Redesigning an antibody against a bacterial AAA lid domain, one round at a time

The target is a ChlI/MoxR AAA lid domain-containing protein from Bacteria, and the sequence shown may be only one domain of it. Proteins of this family are ATPases, and the lid is the small, mostly helical part that follows the main ATPase core. The binder is an antibody Fv, a heavy and a light variable domain. Every structure here is a computed model, and every statement about binding is a computer's prediction, not a laboratory measurement.

Target sequence: MTVEDSVLDYVVRIAAESRRSPDLILGASPRAAVHLLRAAKAAAAIDGRDFVTPDDVKSLATPTLRHRLVLKAEAEIEGLDADAVCKRVLARLDVPR

Starting binder: VH: EVQLVQSGAEVKKPGESLRISCKGSGYTSTIYIIEWVRQMPGKGLEWMGDIALSESDITYSPSFQGHVTISADKSISTAYLQWSSLKASDTAMYYCARLDLGKSLEYEYWGQGTLVTVSS VL: DIVMTQTPLSLPVTPGEPASISCKSSQSLLEEVLSENALTWYLQKPGQSPQLLIYWASDRASGVPDRFSGSGSGTDFTLKISRVEAEDVGVYYCQNDLLDPLTFGQGTKLEIK

This is the structural model for those sequences.
Amino acid sequence: MTVEDSVLDYVVRIAAESRRSPDLILGASPRAAVHLLRAAKAAAAIDGRDFVTPDDVKSLATPTLRHRLVLKAEAEIEGLDADAVCKRVLARLDVPR
Amino acid sequence: EVQLVQSGAEVKKPGESLRISCKGSGYTSTIYIIEWVRQMPGKGLEWMGDIALSESDITYSPSFQGHVTISADKSISTAYLQWSSLKASDTAMYYCARLDLGKSLEYEYWGQGTLVTVSS
Amino acid sequence: DIVMTQTPLSLPVTPGEPASISCKSSQSLLEEVLSENALTWYLQKPGQSPQLLIYWASDRASGVPDRFSGSGSGTDFTLKISRVEAEDVGVYYCQNDLLDPLTFGQGTKLEIK
Repeated sequence: MTVEDSVLDYVVRIAAESRRSPDLILGASPRAAVHLLRAAKAAAAIDGRDFVTPDDVKSLATPTLRHRLVLKAEAEIEGLDADAVCKRVLARLDVPR
Repeated sequence: EVQLVQSGAEVKKPGESLRISCKGSGYTSTIYIIEWVRQMPGKGLEWMGDIALSESDITYSPSFQGHVTISADKSISTAYLQWSSLKASDTAMYYCARLDLGKSLEYEYWGQGTLVTVSS
Repeated sequence: DIVMTQTPLSLPVTPGEPASISCKSSQSLLEEVLSENALTWYLQKPGQSPQLLIYWASDRASGVPDRFSGSGSGTDFTLKISRVEAEDVGVYYCQNDLLDPLTFGQGTKLEIK
């Protein structure tokens, strides 16, 4: 399974950006990037491909990360959940082409 | 072949600073994670934290946050573990381990360990 | 923090006999997207660095003999050695690889009696 360096970097940046979120007590660790990449590889394989795309990573980021985040009480009171925070994190990042 | 070579054993006094290193070689990708693990004399393994070198993105175990600093210099493929003021309780073996995101997520490589002895 | 509890803590075994080590986690280690359990086993032989044995609960690392097998799911995991050899002595650790902090079990010391 081929993964270009730009895609690997994107995976690491998603985890890093979650740790900069003002909505979280605890963001996703670098180990969470390992799990996200494994999920993206599985998705590519199911689709019959031997390479991972940035879209594979982006589509799996929310379901992979939702259980790895700890929200601040203020964010929960505002009605945010982990999925909403994941979407905000992804929106702040450029998707590699 | 992948290798992690740690800096040599250290004998220090309480209050001194120290930085130990973990240098990697043999990888074709610069996108990897270095973990630090402590083993106190006669005790088990303790996860201290990790760093994704490409982003200098660091995670600490709550037990070690504020007590050590993890850092890296990706230009020389080296991760660091640092104390500003050592305590006798920091006496332990310290291991680094590496996971290469570009090749296989299933492989993990370990350094040989760095023994740090802190005594008055 | 996910607490990892190993039993037994000491395991004397006669060469050629099977051995079994239990690891229990305080929370499920199931990674839901992958439907796999993020549980890793290591062996630390005397005087050596830890070495990877099993990852994702049941996958053997490269070069690990097939007499080692991992099983279990959720919170209950087992490492089995079908026939213990002298080179298997050391301390076995399980580790939570699901959520930070990536905690280890206390270790199980396997010895030849």

Residues are numbered sequentially along each chain as shown, not by an antibody scheme. Binder residues carry the prefix H: or L:, and residues without a prefix belong to the target.

The site is built mostly from helices, with a loop at Ala28 and Ser29 and another at His67 and Arg68. It is rich in positive charge, with Arg19, Arg31, Arg38 and Arg68 all within reach. Between the charges lie small greasy surfaces: Leu8 and Val12, Ala15 and Ala16, Pro30, Val34 and Leu37. In the starting model, acidic binder residues paired with the arginines. H:Glu35 and L:Asp97 held Arg31, H:Asp57 held Arg19, L:Glu31 held Arg68, and H:Glu106, L:Glu36 and L:Asp59 gathered around Arg38. H:Ile31, H:Ile33, H:Leu99 and L:Trp56 covered less polar ground.

In each round, one or more edits were made to the best design so far, the incumbent.

In round one, introducing threonine in place of L:Asp97 and tyrosine in place of L:Leu98 into the binder was predicted to raise its affinity for the target. L:Asp97 had formed a salt bridge with Arg31. Threonine gave that up but still touched Arg31, and its backbone kept a hydrogen bond to His35. L:Tyr98 kept the backbone hydrogen bond to Arg68. Nearby, L:Glu31 gained a hydrogen bond to His35 and L:Val33 reached Ala39. These contacts don't clearly explain the gain, though H:Glu35 was still there to pair with Arg31. Both edits were carried forward.

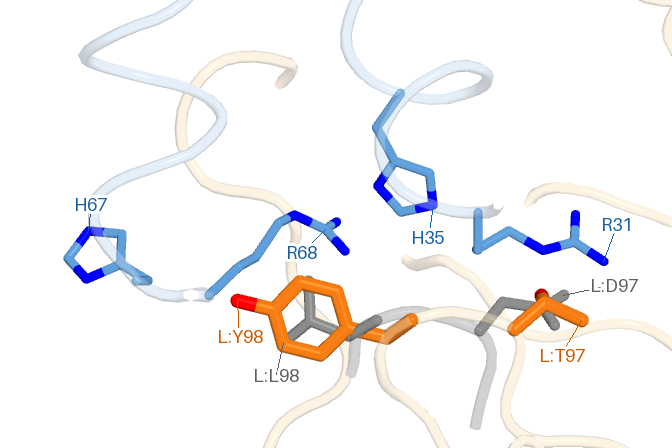
Threonine in place of L:Asp97 and tyrosine in place of L:Leu98, new side chains orange and old ones gray, near Arg31, His35, His67 and Arg68 in blue. The close-ups each come from a single predicted structure, whose polar contacts are dashed; the text goes by what most predictions agree on, which may be fewer bonds.

Round two made a variant with threonine in place of H:Ile33 and tyrosine in place of L:Trp56, and it was predicted to lose affinity. H:Ile33 had rested on Pro30, which the smaller, more polar threonine only grazed. L:Tyr56 still covered His35 and Arg38 and added a hydrogen bond to His35. The weakened contact with Pro30 is a plausible cost, but the edits came together and neither can be blamed alone. The incumbent stayed.

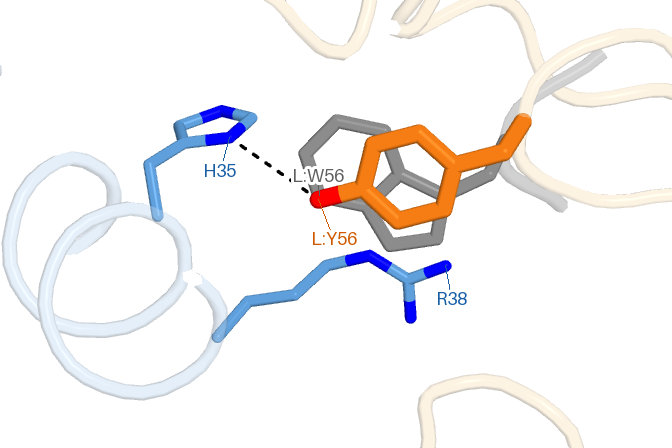
Tyrosine in place of L:Trp56, beside His35 and Arg38.

Round three put arginine in place of H:Ile31, tryptophan in place of H:Asp50 and isoleucine in place of L:Leu34. The grip of this variant on the target was predicted to loosen. H:Arg31 formed salt bridges with Asp5 and Asp9 while still touching Leu8, and H:Trp50 covered Ser29 as well as Pro30. L:Ile34 kept its predecessor's contacts with Arg38 and Ala39. On paper the interface had grown, so the contacts do not explain the loss. One possibility is that a positive charge suits this largely basic site poorly. The incumbent was unchanged.

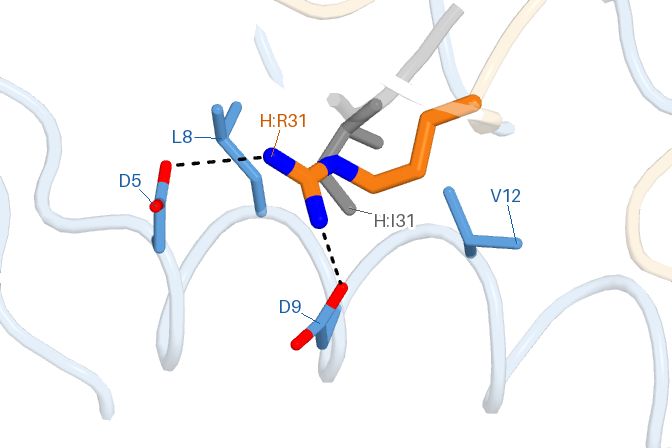
Arginine in place of H:Ile31, near Asp5, Leu8, Asp9 and Val12.

Round four placed histidine at two positions, in place of H:Ser54 and in place of L:Glu31. Of the two, the incumbent and this variant, the better binder was predicted to be the incumbent. H:His54 gained a hydrogen bond to Asp9, where serine had made only slight contact. L:His31, however, lost both the hydrogen bond to His35 and the salt bridge to Arg68, and lay against His35 and Thr64 instead. Losing a negative charge opposite an arginine probably hurt, though the paired edits leave that unproven.

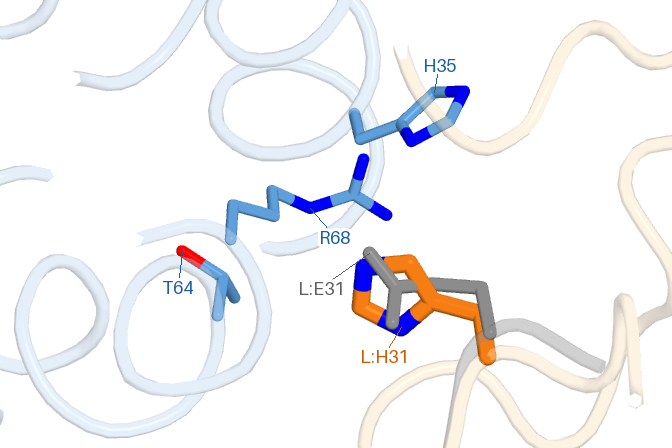
Histidine in place of L:Glu31, near His35, Thr64 and Arg68.

In round five, introducing alanine in place of H:Ile33, phenylalanine in place of H:Leu99 and phenylalanine in place of L:Leu102 into the binder was predicted to lower its affinity for the target. The two phenylalanines broadened contact: H:Phe99 touched Arg31 as well as Val34, and L:Phe102 touched Ser29 as well as Arg31. H:Ala33 was left with only a slight touch on Pro30, and L:Asp100 lost its hydrogen bond to Ser29. The small alanine probably left Pro30 poorly covered, but three edits were in play. The incumbent held.

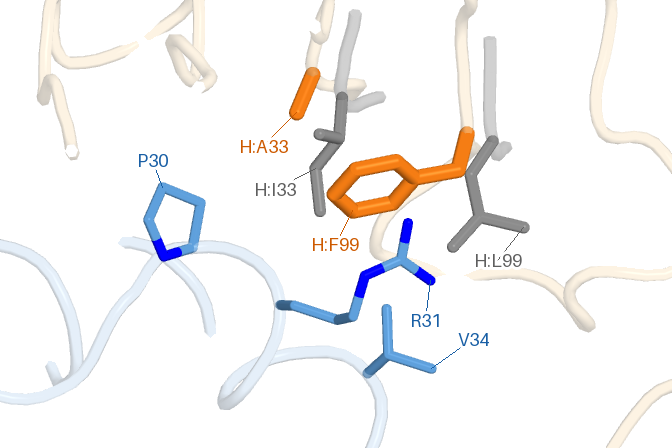
Phenylalanine in place of H:Leu99 and alanine in place of H:Ile33, near Pro30, Arg31 and Val34.

Round six made a variant with tyrosine in place of H:Asp57 and isoleucine in place of H:Gly102, and it was predicted to keep its affinity, more or less. H:Asp57 had paired with Arg19 and touched Ala16. H:Tyr57 gave up the salt bridge but spread over Ala15, Ala16, Arg19, Ser29 and Pro30, and its side chain hydrogen-bonded to the target's backbone at Ala15, Ala28 and Ser29. H:Ile102 met Leu8, with a backbone hydrogen bond to Lys41. The new contacts may simply have offset the lost charge pair. Neither edit was kept.

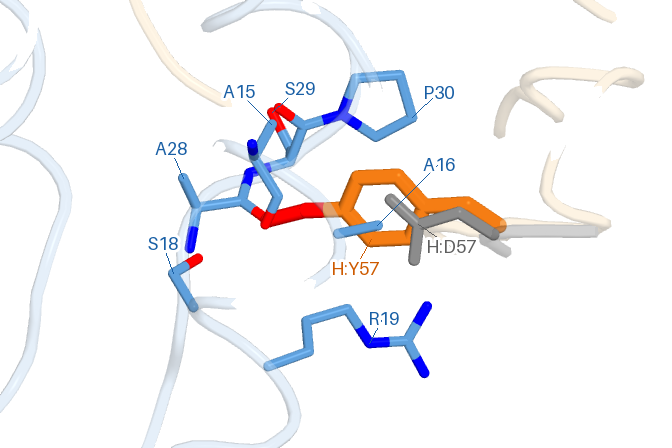
Tyrosine in place of H:Asp57, near Ala15, Ala16, Ser18, Arg19, Ala28, Ser29 and Pro30.

Round seven put phenylalanine in place of H:Leu101 and tyrosine in place of H:Ser104. The grip of this variant on the target was predicted neither to tighten nor to loosen appreciably. H:Leu101 had touched Val34 and Leu37, and the larger phenylalanine also reached Leu8, Val12 and Ala33. Position 104 had no steady target contact before or after. The contacts do not show why the wider greasy surface brought no gain. The incumbent remained.

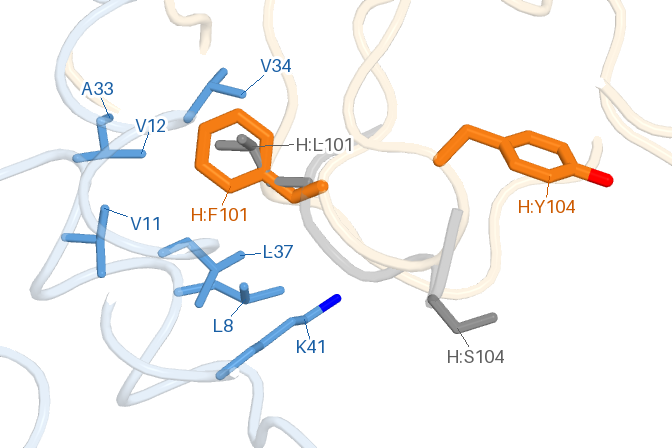
Phenylalanine in place of H:Leu101 and tyrosine in place of H:Ser104, near Leu8, Val11, Val12, Ala33, Val34, Leu37 and Lys41.

Round eight put leucine in place of H:Ile31 and glycine in place of L:Asp100. Of the two, the incumbent and this variant, the better binder was predicted to be the incumbent. H:Leu31 kept the same contacts with Leu8 and Asp9. L:Asp100 had hydrogen-bonded to Ser29, and glycine, with no side chain to offer, made no steady contact. That lost bond is the more visible cost, although the leucine cannot be cleared.

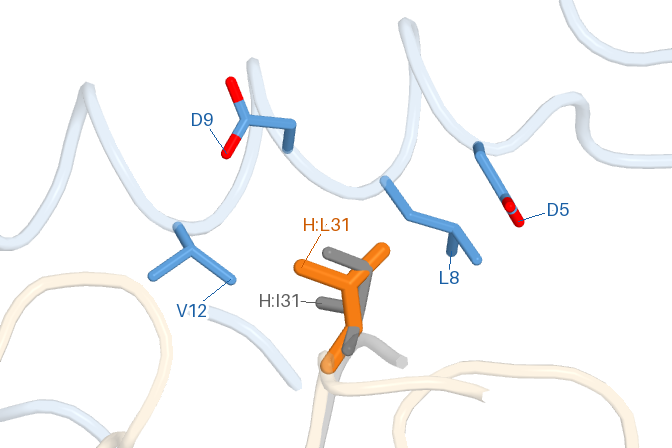
Leucine in place of H:Ile31, near Asp5, Leu8, Asp9 and Val12.

In round nine, introducing glutamine in place of H:Ser54 and valine in place of H:Leu99 into the binder was predicted to keep its affinity for the target about where it was. H:Gln54 settled against Val12, which serine had only brushed. H:Val99, shorter than leucine, made only light contact with Arg31 and Val34. A small gain and a small loss may have cancelled out. The incumbent stayed.

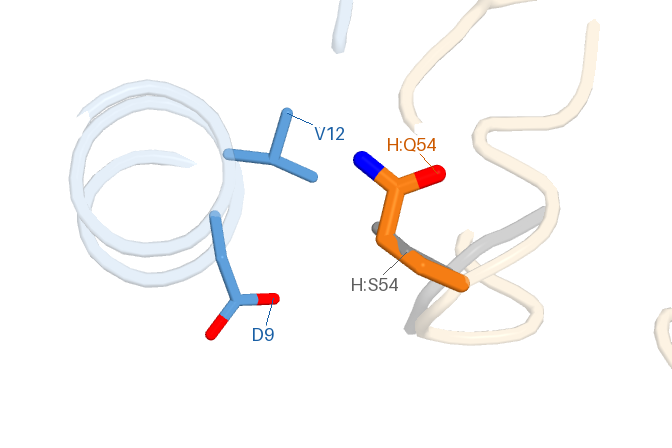
Glutamine in place of H:Ser54, near Asp9 and Val12.

Round ten made a variant with aspartate in place of L:Glu31, serine in place of L:Asp59 and valine in place of L:Thr97, and it was predicted to lose affinity. L:Asp31 kept both the hydrogen bond to His35 and the salt bridge to Arg68. L:Val97 kept contact with Arg31 and the backbone hydrogen bond to His35. L:Ser59 was the clear change: the salt bridge to Arg38 vanished and no steady contact replaced it. Loss of that charge pair is the likeliest reason, though not an isolated one.

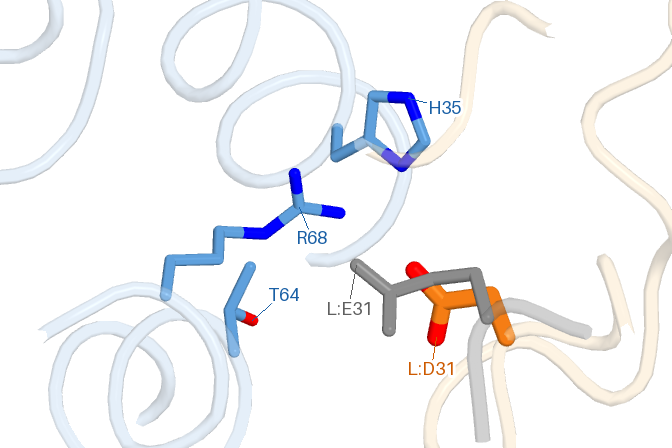
Aspartate in place of L:Glu31, near His35, Thr64 and Arg68.

Round eleven put glycine in place of H:Leu99 and serine in place of H:Gly102. The grip of this variant on the target was predicted to stay about the same. H:Leu99 had lain against Val34, and glycine left that contact empty. H:Ser102, like glycine before it, only skimmed Leu8. The Val34 contact made by H:Leu99 therefore seems to contribute little. The incumbent was retained.

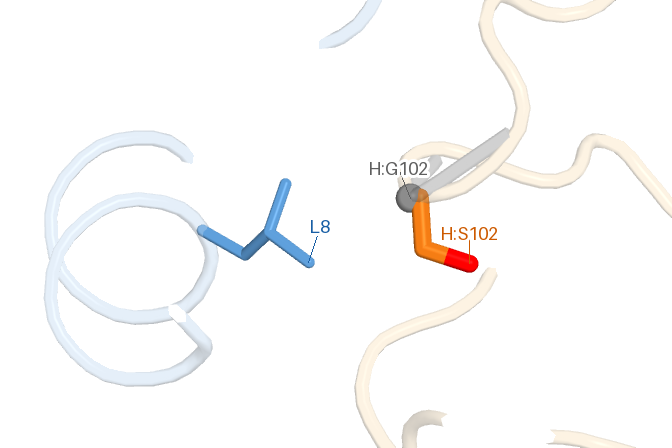
Serine in place of H:Gly102, near Leu8.

Round twelve put valine in place of H:Ile31, glutamate in place of H:Leu105 and serine in place of L:Val33. Of the two, the incumbent and this variant, the better binder was predicted to be the variant. H:Val31 kept Leu8 but let go of Asp9. H:Leu105 had made no steady contact in the incumbent, whereas glutamate formed a salt bridge with Arg38. L:Ser33 gave up Ala39, stayed against Pro63 and Thr64, and added a hydrogen bond to Thr64. The new charge pair is an attractive explanation, but the three edits were not separated. All three were carried forward.

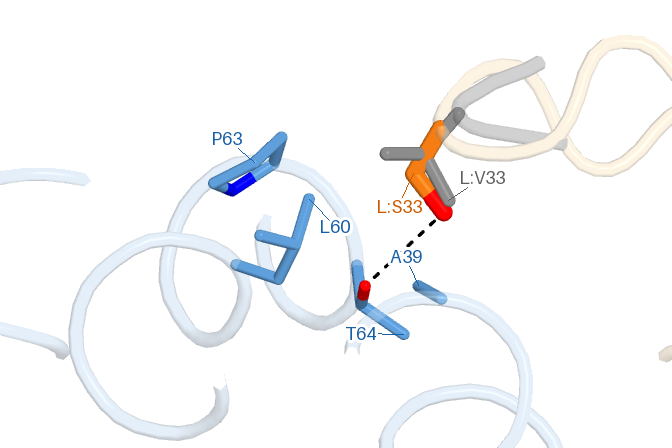
Serine in place of L:Val33, near Ala39, Leu60, Pro63 and Thr64.

In round thirteen, introducing phenylalanine in place of H:Asp50 and alanine in place of H:Thr59 into the binder was predicted to lower its affinity for the target. H:Phe50 kept Pro30 and added Arg31. H:Thr59 had touched Arg19, Ser29 and Pro30, and the smaller alanine kept only a faint contact with Pro30. H:Ala52 also lost its hold on Pro30. The shrunken side chain at position 59 may account for the loss, with phenylalanine's share unknown. The incumbent stayed.

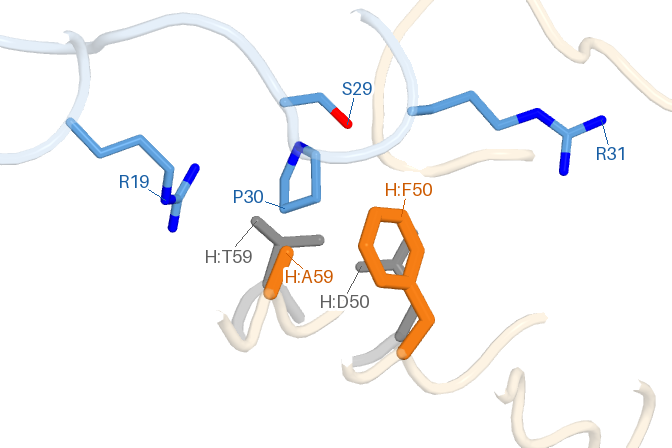
Phenylalanine in place of H:Asp50 and alanine in place of H:Thr59, near Arg19, Ser29, Pro30 and Arg31.

Round fourteen made a variant with phenylalanine in place of H:Leu101 and glutamine in place of L:Trp56, and it was predicted to lose a great deal of affinity. H:Phe101 touched Ala33, Val34 and Leu37, and its backbone hydrogen-bonded to Lys41. L:Gln56 kept Arg38 but lost His35, which the tryptophan had covered. H:Glu105 also lost its salt bridge to Arg38, while H:Glu106 gained one. The same phenylalanine had been roughly neutral in an earlier incumbent, so suspicion falls on losing the large aromatic ring at L:56. Neither edit was kept.

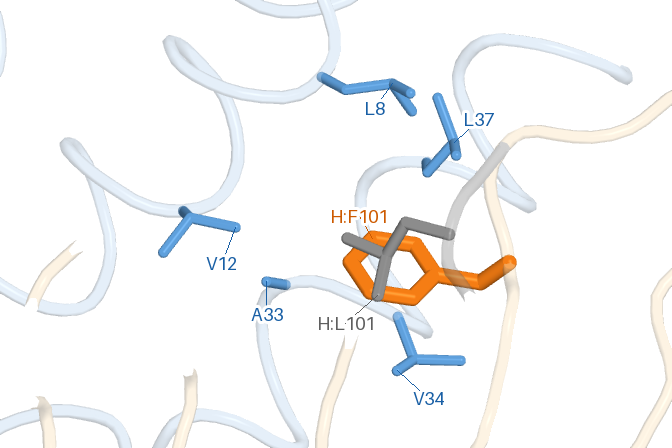
Phenylalanine in place of H:Leu101, near Leu8, Val12, Ala33, Val34 and Leu37.

Round fifteen put leucine in place of H:Asp57 and valine in place of L:Leu34. The grip of this variant on the target was predicted to tighten. H:Asp57 had paired with Arg19 and touched Ala16. H:Leu57 lost the salt bridge but lay against Ala15, Ala16, Arg19 and Pro30, while H:Thr59 gained a hydrogen bond to Arg19. L:Val34 kept Arg38 and Ala39. A greasy side chain suits the alanines and proline, which may explain the gain, yet tyrosine had covered much the same patch without one. Both edits were carried forward.

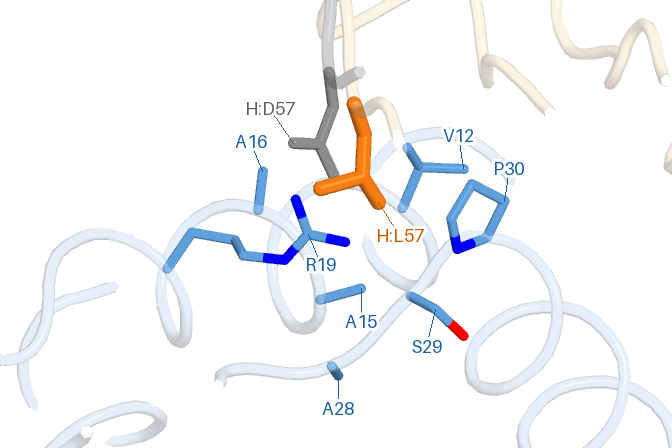
Leucine in place of H:Asp57, near Val12, Ala15, Ala16, Arg19, Ala28, Ser29 and Pro30.

Round sixteen put leucine in place of H:Glu105, tyrosine in place of L:Glu31 and aspartate in place of L:Thr97. Of the two, the incumbent and this variant, the better binder was predicted to be the incumbent, by a wide margin. H:Leu105 still touched Arg38 but could not form the salt bridge. L:Tyr31 replaced the salt bridge to Arg68 with a hydrogen bond. L:Asp97 restored the pairing with Arg31 seen in the starting design. L:Ser33 also lost its contacts with Thr64. Removing two negative charges that faced arginines probably did much of the damage, though the shares cannot be divided.

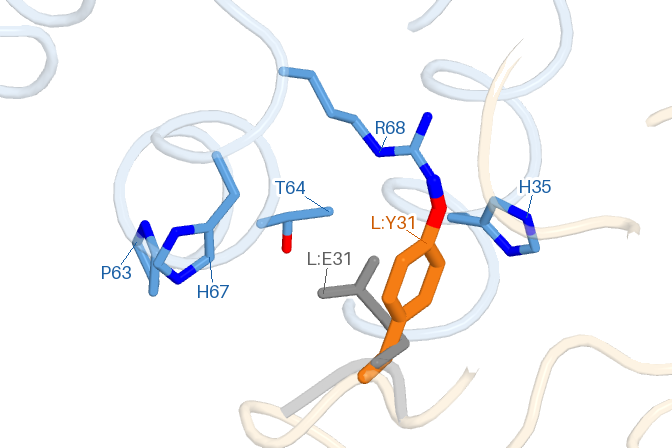
Tyrosine in place of L:Glu31, near His35, Pro63, Thr64, His67 and Arg68.

The best design overall was therefore the one from round fifteen, predicted to bind far more strongly than the starting design. It differs at seven positions: H:Val31, H:Leu57, H:Glu105, L:Ser33, L:Val34, L:Thr97 and L:Tyr98.

Final binder: VH: EVQLVQSGAEVKKPGESLRISCKGSGYTSTVYIIEWVRQMPGKGLEWMGDIALSESLITYSPSFQGHVTISADKSISTAYLQWSSLKASDTAMYYCARLDLGKSEEYEYWGQGTLVTVSS VL: DIVMTQTPLSLPVTPGEPASISCKSSQSLLEESVSENALTWYLQKPGQSPQLLIYWASDRASGVPDRFSGSGSGTDFTLKISRVEAEDVGVYYCQNTYLDPLTFGQGTKLEIK

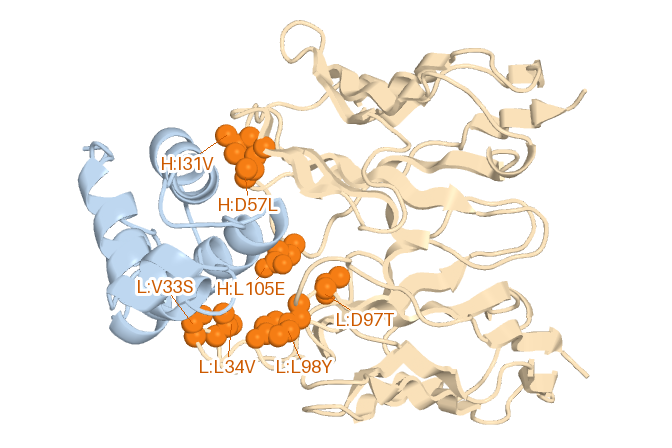
The whole final complex, target pale blue and binder pale orange, with the side chains that differ from the start as orange spheres.

What does this target want from a binder? The predictions favor acidic side chains facing its arginines. Glutamate at L:31, opposite Arg68, outlasted histidine, aspartate and tyrosine, though each came with other edits. Aspartate even kept the same contacts, so charge may not be the whole story there. Glutamate at H:105 and aspartate at L:59, both facing Arg38, also look worth keeping. Not every charge pair pays, however: the design improved when L:Asp97 and H:Asp57 were replaced, each time alongside another edit.

Around Pro30, the predictions favor a sizeable greasy residue at H:33, where isoleucine outlasted threonine and alanine, and leucine at H:57 over the alanines beside it. At H:31, valine came with a gain, while arginine and leucine came with losses. Tryptophan at L:56, covering His35 and Arg38, looks important, since the variants with tyrosine and glutamine there both fell behind. L:Asp100, bonded to Ser29, and H:Thr59 also seem best left alone.

H:99 and H:102 look tolerant, though phenylalanine at H:99 appeared in one losing combination. The main things to avoid are stripping acids away from Arg38 and Arg68, shrinking the side chain over Pro30, and assuming that more contact means tighter binding. Larger residues at H:50 and H:101 added contacts without any predicted gain.